# Side-chain changes in a minibinder against a DUF4192 domain-containing protein

Target, a DUF4192 domain-containing protein from Actinomycetes (possibly a single domain of it): MGVYENPSQVPHGLADEALTAALEGTDQALEPSSVLVGLALYDDDRVFVERWCCRVARDSADLWLVATASLCLGHLARRFGYLEPQSVVLVRQLAERPDLDGRVLSALDDVTFFLEEPPDPGGAEARQLVR

Starting minibinder, 79 residues: MLSVEEVKEKYEEKGVQLEFALEKNKAALDEILQEFKDFFETIFDEVEKLDPDDPEVKKLKRYAEYRAVKIIKRIEERQ

Backbone model:
Amino acid sequence: MGVYENPSQVPHGLADEALTAALEGTDQALEPSSVLVGLALYDDDRVFVERWCCRVARDSADLWLVATASLCLGHLARRFGYLEPQSVVLVRQLAERPDLDGRVLSALDDVTFFLEEPPDPGGAEARQLVR
Amino acid sequence: MLSVEEVKEKYEEKGVQLEFALEKNKAALDEILQEFKDFFETIFDEVEKLDPDDPEVKKLKRYAEYRAVKIIKRIEERQ
Repeated sequence: MGVYENPSQVPHGLADEALTAALEGTDQALEPSSVLVGLALYDDDRVFVERWCCRVARDSADLWLVATASLCLGHLARRFGYLEPQSVVLVRQLAERPDLDGRVLSALDDVTFFLEEPPDPGGAEARQLVR
Repeated sequence: MLSVEEVKEKYEEKGVQLEFALEKNKAALDEILQEFKDFFETIFDEVEKLDPDDPEVKKLKRYAEYRAVKIIKRIEERQ
């Protein structure tokens, strides 16, 4: 077993192809969750990545991929300190869905922390929880 | 000694892995909870070695504390 590493970003043309195929339910070589994570962590074009995350989160029938796209919106909020207002609304709407998983709540945490006024984090509580 | 950028990278490398692991294998919830606790303890230890007056260090510390409270409590609520 090798050392874990986050996925690398791919060129935009390959991302367009992979994510379009994922939305259409067709096969292709690149794993779409990995494509999204690599873009959200390393691609410098926030607008390109945000558009794909929102489109996937709205349109995909694959709940795993929807949750991944949601997490990735949180990554963008952390990296850039900005999302379009409609993307913030989308993260909040996704966080209310009972059929999605905790990655959507992690995205909401990042949006809250980086784009809004978060409550005091509670450093003593955090330290106690890990003991 | 790690730089603030290296601590951020360590957070991202392991943190993303743990987020996905949490959702892939719900039967191992106790093990994943312990991995998150160990992960945050490691991040806290590294942050304490960094310059406390550096705004980037202050922000990383606040973020890690906020995330630890949020995600550990959520995992405990699943149990």

Binder helix 1 lies against a largely hydrophobic target patch formed by Val37, Leu41, Trp64, Thr68 and Leu71. Helix 3 crosses target Ser106, Asp109, Asp110, Phe113 and Phe114, then joins helix 2 against the target's C-terminal helix, around Arg127, Leu129 and Val130. All structures and binding outcomes here are computed, not measured.

## 1. Phe44→Leu/Ile72→Trp

Predicted affinity with Phe44→Leu/Ile72→Trp: severely compromised. Binder Phe44 covers target Ala126, Arg127 and Val130, whereas leucine reaches only Arg127. The tryptophan keeps target Leu129 and adds Val130, but binder Lys73 leaves that leucine and binder Arg74 loses its salt bridge to target Asp109. Lost aromatic coverage, added bulk or both may be responsible. The starting design remains the running best.

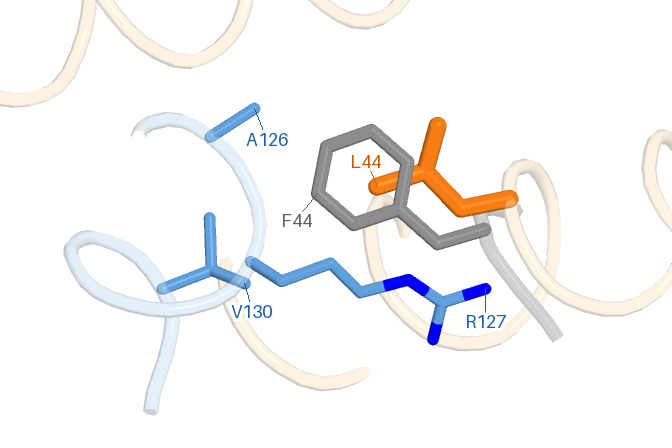
Phe44→Leu beside target Ala126, Arg127 and Val130, with the old side chain gray, the new one orange and target residues blue. Only one of the repeated predictions is pictured each time, with dashes for its possible hydrogen bonds; the description keeps to bonds found in a majority of the models.

## 2. Ala68→Glu/Ile72→Leu

The effect of Ala68→Glu/Ile72→Leu on predicted binding, judged against the running best, is a reduction. Glutamate replaces a marginal contact with a salt bridge to target Arg127, but leucine loses the isoleucine's hold on target Leu129. Binder Lys37 and Phe44 also withdraw from target Val130. The new ion pair apparently cannot repay the lost packing, and neither change is kept.

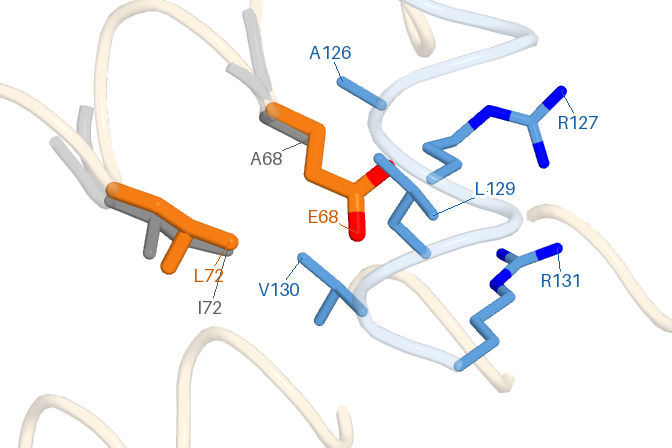
Ala68→Glu/Ile72→Leu near target Ala126, Arg127, Leu129 and Val130.

## 3. Glu41→Gln

The binder is modified through Glu41→Gln, and its predicted affinity holds steady. Glutamate only grazes target Val130, while glutamine rests against it. A neutral amide may sit more easily beside valine, but the closer contact brings no evident advantage and is not carried forward.

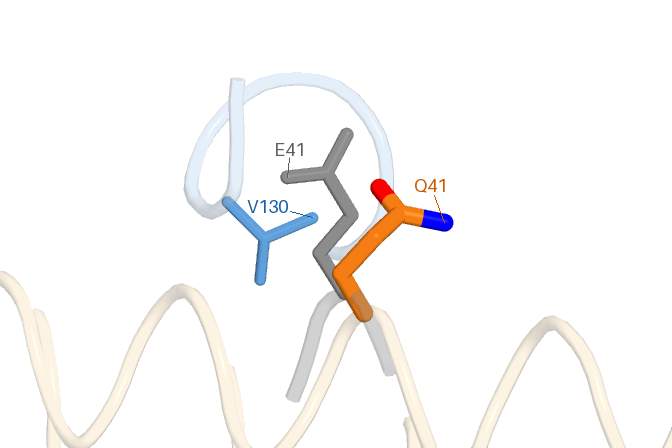
Glu41→Gln beside target Val130.

## 4. Asp30→Lys/Glu48→Asp

Computed affinity with Asp30→Lys/Glu48→Asp: compromised. Binder position 30 has no lasting target contact in either form, and the shorter acid at 48 still pairs with target Arg127. The contacts do not explain the loss, and both helix 2 changes are dropped.

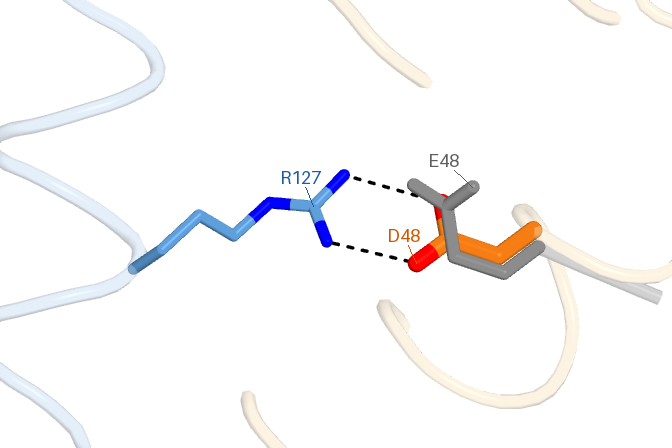
Glu48→Asp beside target Arg127.

## 5. Lys61→Gln/Tyr63→Arg

The effect of Lys61→Gln/Tyr63→Arg on modelled binding is a large reduction. In the running best, binder Tyr63 lies against target Arg78, Phe113 and Phe114 and hydrogen-bonds to Asp110, while binder Lys61 sits near target Arg127. The variant cannot be placed reliably, so its contacts are unknown. A positive charge may suit the tyrosine's site poorly, but either change could be responsible, and neither is kept.

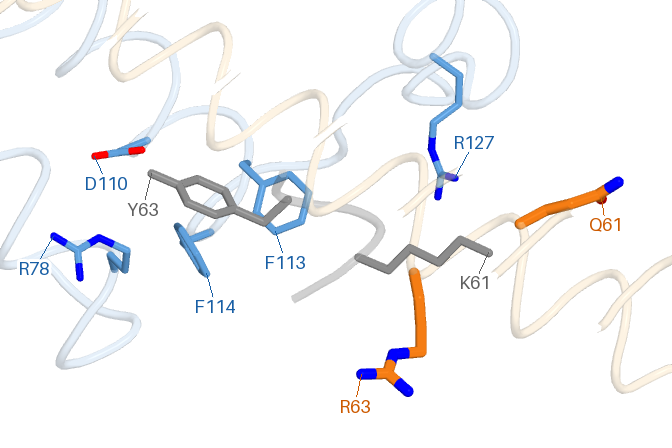
Lys61→Gln/Tyr63→Arg laid onto the earlier pose, with target Arg78, Asp110, Phe113, Phe114 and Arg127.

## 6. Lys24→Phe

With Lys24→Phe, the binder's expected affinity holds steady. Lysine already leans on target Trp64; phenylalanine does likewise and also reaches target Met1. The lysine's methylene groups may supply all the packing that is useful here, and the running best is unchanged.

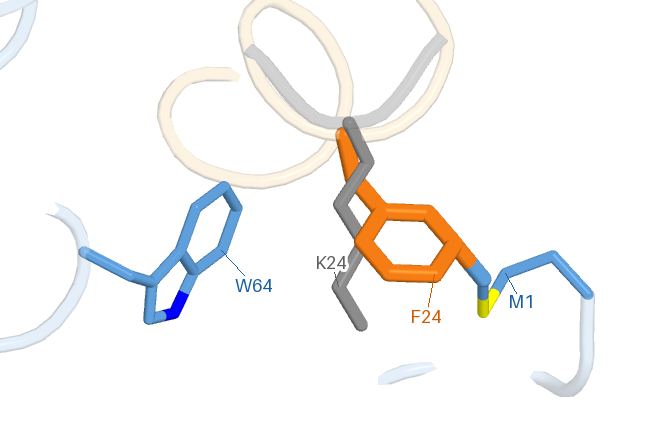
Lys24→Phe beside target Met1 and Trp64.

## 7. Phe20→Asn/Glu65→Ser

Predicted affinity with Phe20→Asn/Glu65→Ser: compromised. Binder Phe20 nestles among target Val37, Trp64, Thr68 and Leu71, and asparagine trades this for a hydrogen bond to target Arg103. Serine touches target Pro121 but gives up the glutamate's contacts with Gly123 and Ala126 and its salt bridge to Arg127. Both the hydrophobic and the ionic loss could matter. The pair is discarded.

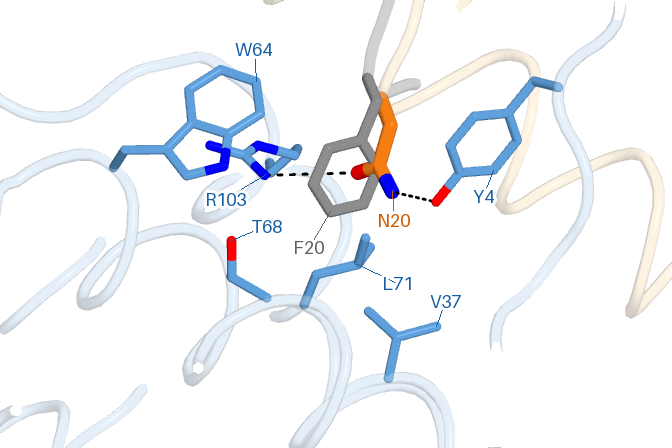
Phe20→Asn among target Val37, Trp64, Thr68, Leu71 and Arg103.

## 8. Glu19→Leu

The effect of Glu19→Leu on predicted binding, judged against the running best, is an improvement. Glutamate hydrogen-bonds to target Ser106, whereas leucine only brushes Leu71, Arg103 and Ser106. Elsewhere, binder Arg67 gains a salt bridge to target Asp110. Since leucine makes so little contact, the benefit may come from that bridge or from no longer having to desolvate an acid beside the hydrophobic patch. This variant becomes the running best.

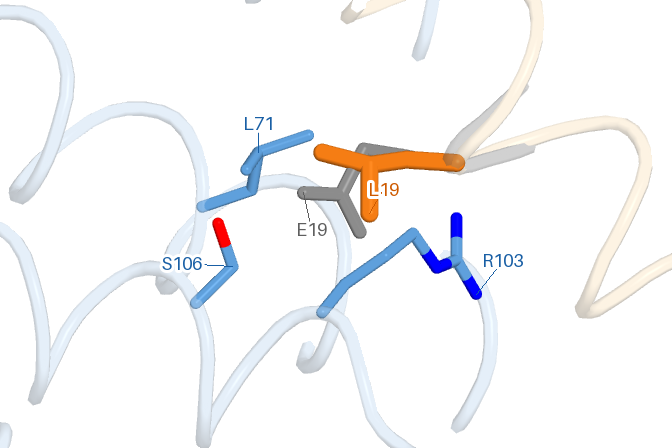
Glu19→Leu near target Leu71, Arg103 and Ser106.

## 9. Leu19→Pro/Glu65→Arg

The binder is modified through Leu19→Pro/Glu65→Arg, and its computed affinity falls sharply. Proline makes no stable target contact and may distort helix 1, where neighboring Phe20 loses target Val37. Arginine pairs with target Asp120 in place of Arg127, which also exchanges binder Glu48 for Asp45. The round does not separate these effects, and neither change is kept.

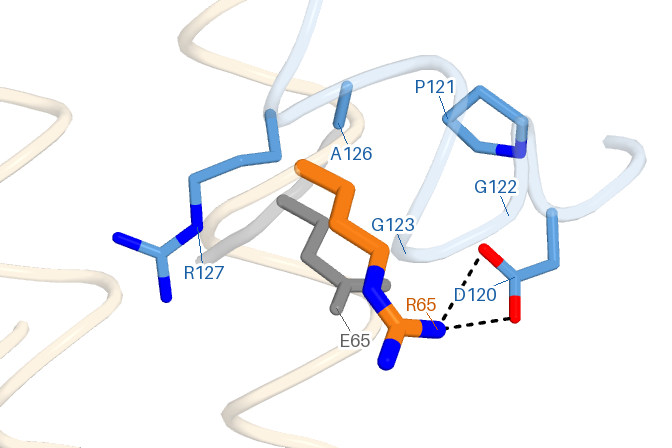
Glu65→Arg near target Asp120, Gly122, Gly123, Ala126 and Arg127.

## 10. Glu23→Asn/Glu41→Tyr

Modelled affinity with Glu23→Asn/Glu41→Tyr: severely compromised. Despite the nearby negative charge of target Asp101, binder Glu23 lies along target Trp64 and Arg103 and hydrogen-bonds to the Gly102 backbone. The shorter asparagine scarcely reaches this region, and binder Phe20 loses target Leu71 and Arg103. Tyrosine meets target Val130, as glutamine does harmlessly in round 3. This points toward position 23 without isolating it, and both changes are dropped.

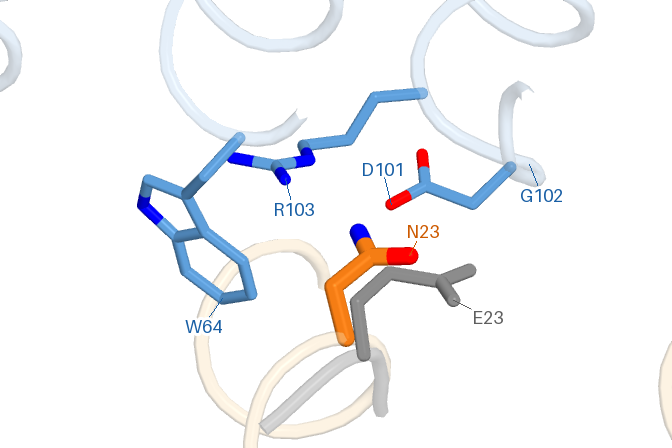
Glu23→Asn near target Trp64, Asp101, Gly102 and Arg103.

## 11. Arg62→Val/Tyr63→Met

The effect of Arg62→Val/Tyr63→Met on predicted binding is a large reduction. Valine preserves the contact with target Phe113. Methionine keeps target Phe113 and Phe114 but loses Arg78 and the hydrogen bond to Asp110. Together with round 5, this suggests that the site favors tyrosine's combination of ring and hydroxyl, although a second change accompanies its removal each time. The running best stands.

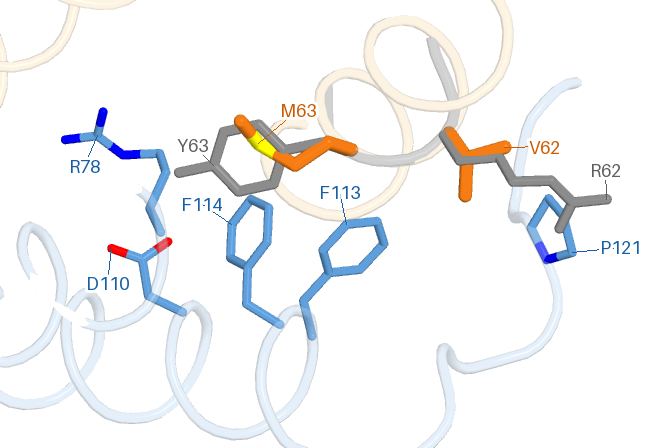
Arg62→Val/Tyr63→Met beside target Arg78, Asp110, Phe113 and Phe114.

## 12. Arg67→Lys

With Arg67→Lys, the binder's modelled affinity holds steady. Lysine retains hydrogen bonding to target Ser106 and the salt bridge to Asp110, but lacks the arginine's bridge to Asp109. Either cation seems adequate for this acidic surface, and arginine stays.

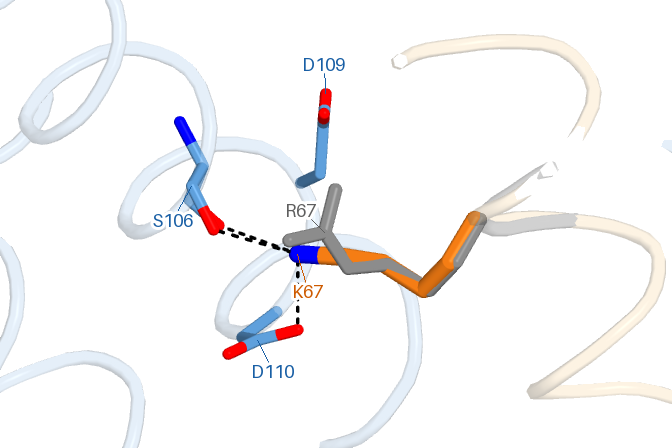
Arg67→Lys beside target Ser106, Asp109 and Asp110.

## 13. Glu65→His

Expected affinity with Glu65→His: compromised. Histidine remains against target Gly123 and Ala126 but forms no salt bridge with Arg127. That arginine also loses binder Glu48 and pairs with binder Asp45, as in the serine and arginine variants at position 65. Because this change is made alone, it supports the inference that an acid here helps hold target Arg127. Glutamate is retained.

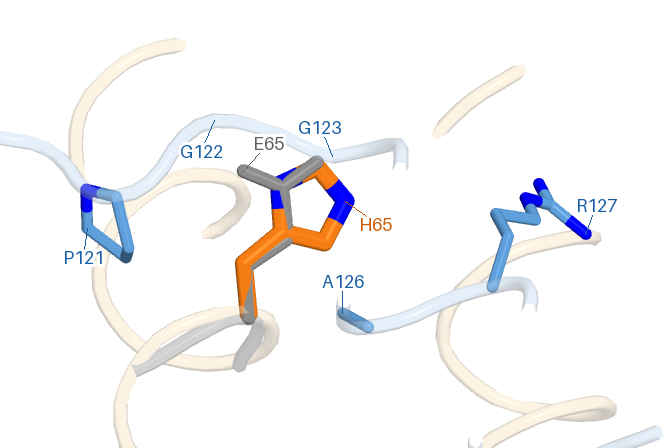
Glu65→His near target Pro121, Gly123, Ala126 and Arg127.

## 14. Lys14→Tyr

The effect of Lys14→Tyr on computed binding is a large reduction. Neither side chain engages the target consistently, yet the binder shifts position. Binder Glu12 loses target Asn6 and its salt bridge to Arg78, and binder Gln17 leaves target Tyr4. Binder Glu5 and Lys8 instead pair with target Arg78 and Asp110, respectively. The effect appears indirect, perhaps through the seating of helix 1, and the change is discarded.

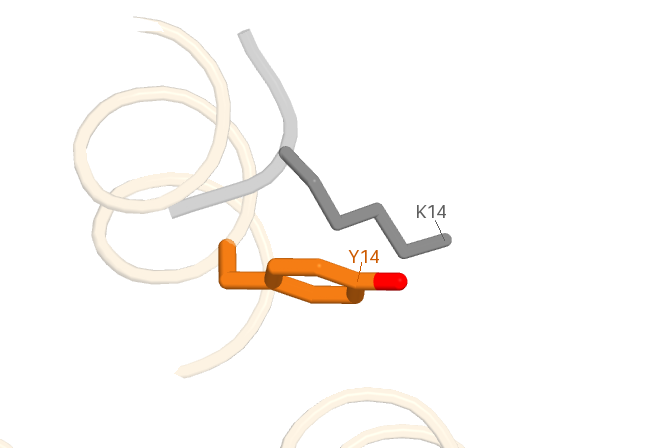
Lys14→Tyr with the old binder laid onto the new pose and no target residue close enough to draw.

## 15. Glu13→Pro/Val16→Thr

The binder is modified through Glu13→Pro/Val16→Thr, and its predicted affinity rises. In the running best, valine contacts target Asn6; threonine, similar in size but bearing a hydroxyl, hydrogen-bonds to target His75. Position 13 stays peripheral, with proline skimming target Tyr4, Leu41 and Tyr42 as well as Asn6. Binder Glu12 and Arg67 lose their hydrogen bonds to target Asn6 and Ser106, respectively. The new polar contact or the removal of an acid near nonpolar residues could explain the gain. Both changes join Leu19 in the running best.

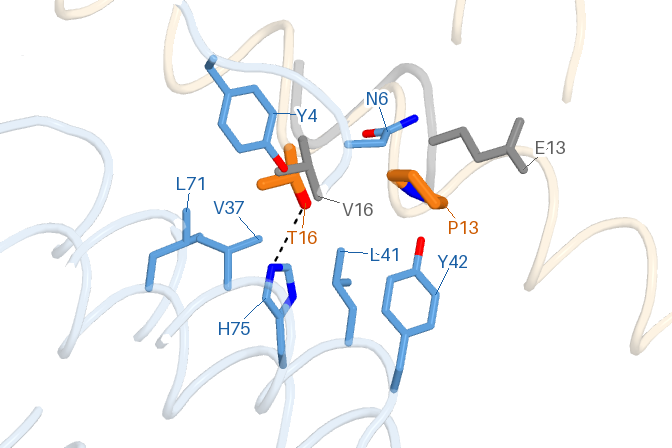
Glu13→Pro/Val16→Thr near target Tyr4, Asn6, Leu41, Tyr42 and His75.

## 16. Glu5→Lys/Val69→Ile

Predicted affinity with Glu5→Lys/Val69→Ile: essentially unaltered. Binder position 5 makes no persistent contact with either charge. Isoleucine meets target Glu125, Ala126 and Leu129 just as valine does, so its extra carbon seems to fit without adding much. Neither change is adopted.

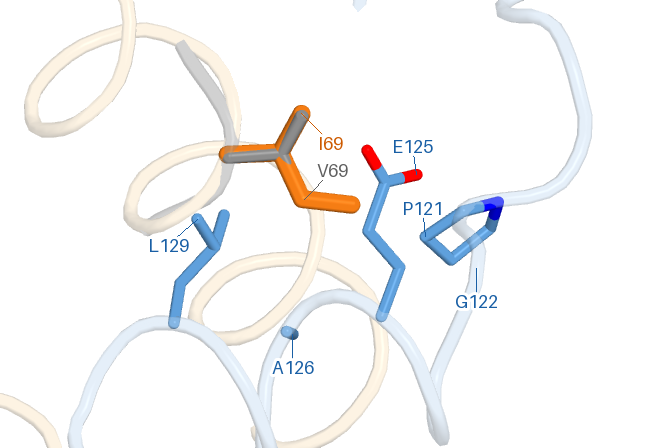
Val69→Ile beside target Glu125, Ala126 and Leu129.

## 17. Lys61→Ala

The effect of Lys61→Ala on modelled binding, judged against the running best, is a large reduction. Lysine lies close to the like charge of target Arg127, so removing it might seem helpful, yet no dependable binding arrangement emerges for the variant. The contacts do not explain this. The result also cautions against blaming round 5 on position 63 alone. Lysine stays.

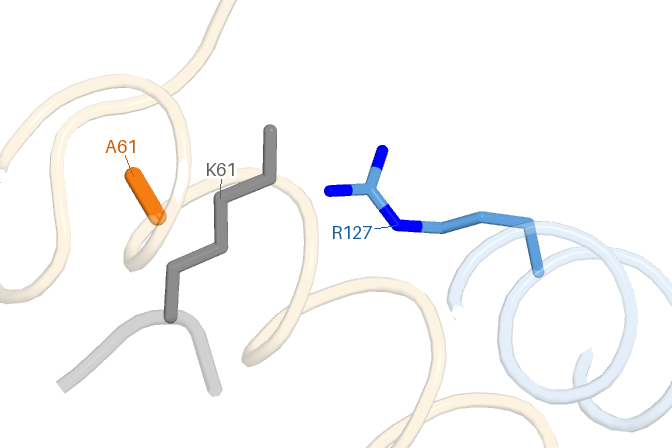
Lys61→Ala laid onto the earlier pose, beside target Arg127.

## 18. Tyr66→Phe

With Tyr66→Phe, the binder's computed affinity holds steady. Both rings sit against target Asp109, Phe113, Pro119 and Pro121, which suggests that the hydroxyl is dispensable here. The running best keeps tyrosine.

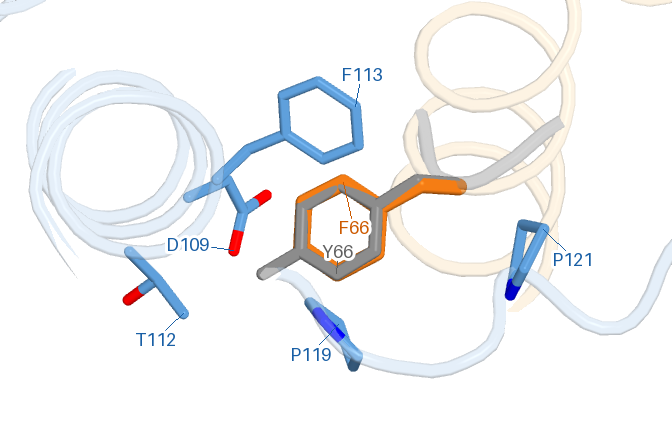
Tyr66→Phe among target Asp109, Phe113, Pro119 and Pro121.

## 19. Lys70→Asn

Expected affinity with Lys70→Asn: essentially unaltered. Asparagine keeps the lysine's contact with target Asp109 and adds a hydrogen bond to it, while binder Arg67 regains target Ser106. These polar gains may merely replace bonds to water, and the change is not adopted.

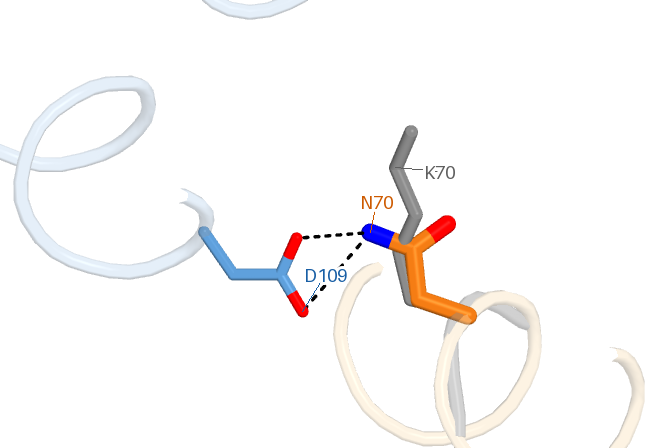
Lys70→Asn beside target Asp109.

## The final design

The overall best is the design from round 15, which carries Glu13→Pro/Val16→Thr/Glu19→Leu, all in helix 1. It is predicted to bind far better than the starting design, and its interface is modelled with confidence.

Final sequence: MLSVEEVKEKYEPKGTQLLFALEKNKAALDEILQEFKDFFETIFDEVEKLDPDDPEVKKLKRYAEYRAVKIIKRIEERQ

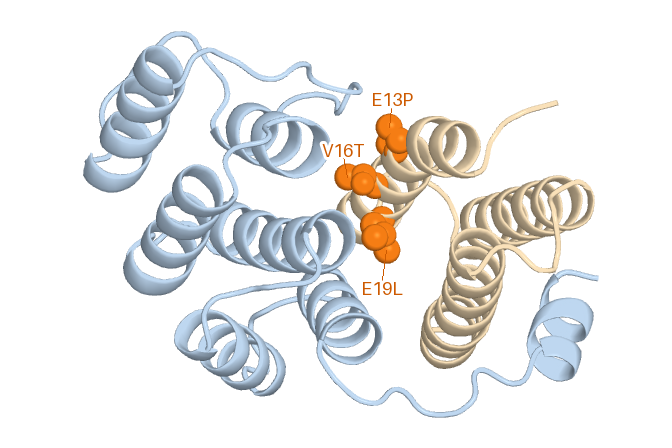
The final complex, with the target pale blue, the binder pale orange and side chains that differ from the start as orange spheres.

## What this target wants from a binder

On helix 1, the predictions favor leucine over glutamate at 19, and Pro13 together with Thr16, whose hydroxyl reaches target His75. They also support an aromatic Phe20 in the hydrophobic patch and a Glu23 long enough to reach target Gly102, though that evidence comes from paired changes.

On helices 2 and 3, the favored designs keep Phe44 and Ile72 against the target's C-terminal helix and Tyr63 against target Asp110, Phe113 and Phe114, again on paired evidence. Single changes support an acid at binder 65, facing target Arg127, and lysines at binder 14 and 61, whose value is not evident from their contacts. Binder Phe24, Gln41, Phe66, Lys67, Ile69 and Asn70 are tolerated without predicted gain.

The predictions argue against shrinking the aromatic contacts, shortening Glu23 or removing the acid at 65, even when a new hydrogen bond or salt bridge appears in exchange. They also argue against treating a binder residue as expendable simply because it makes no favorable contact with the target.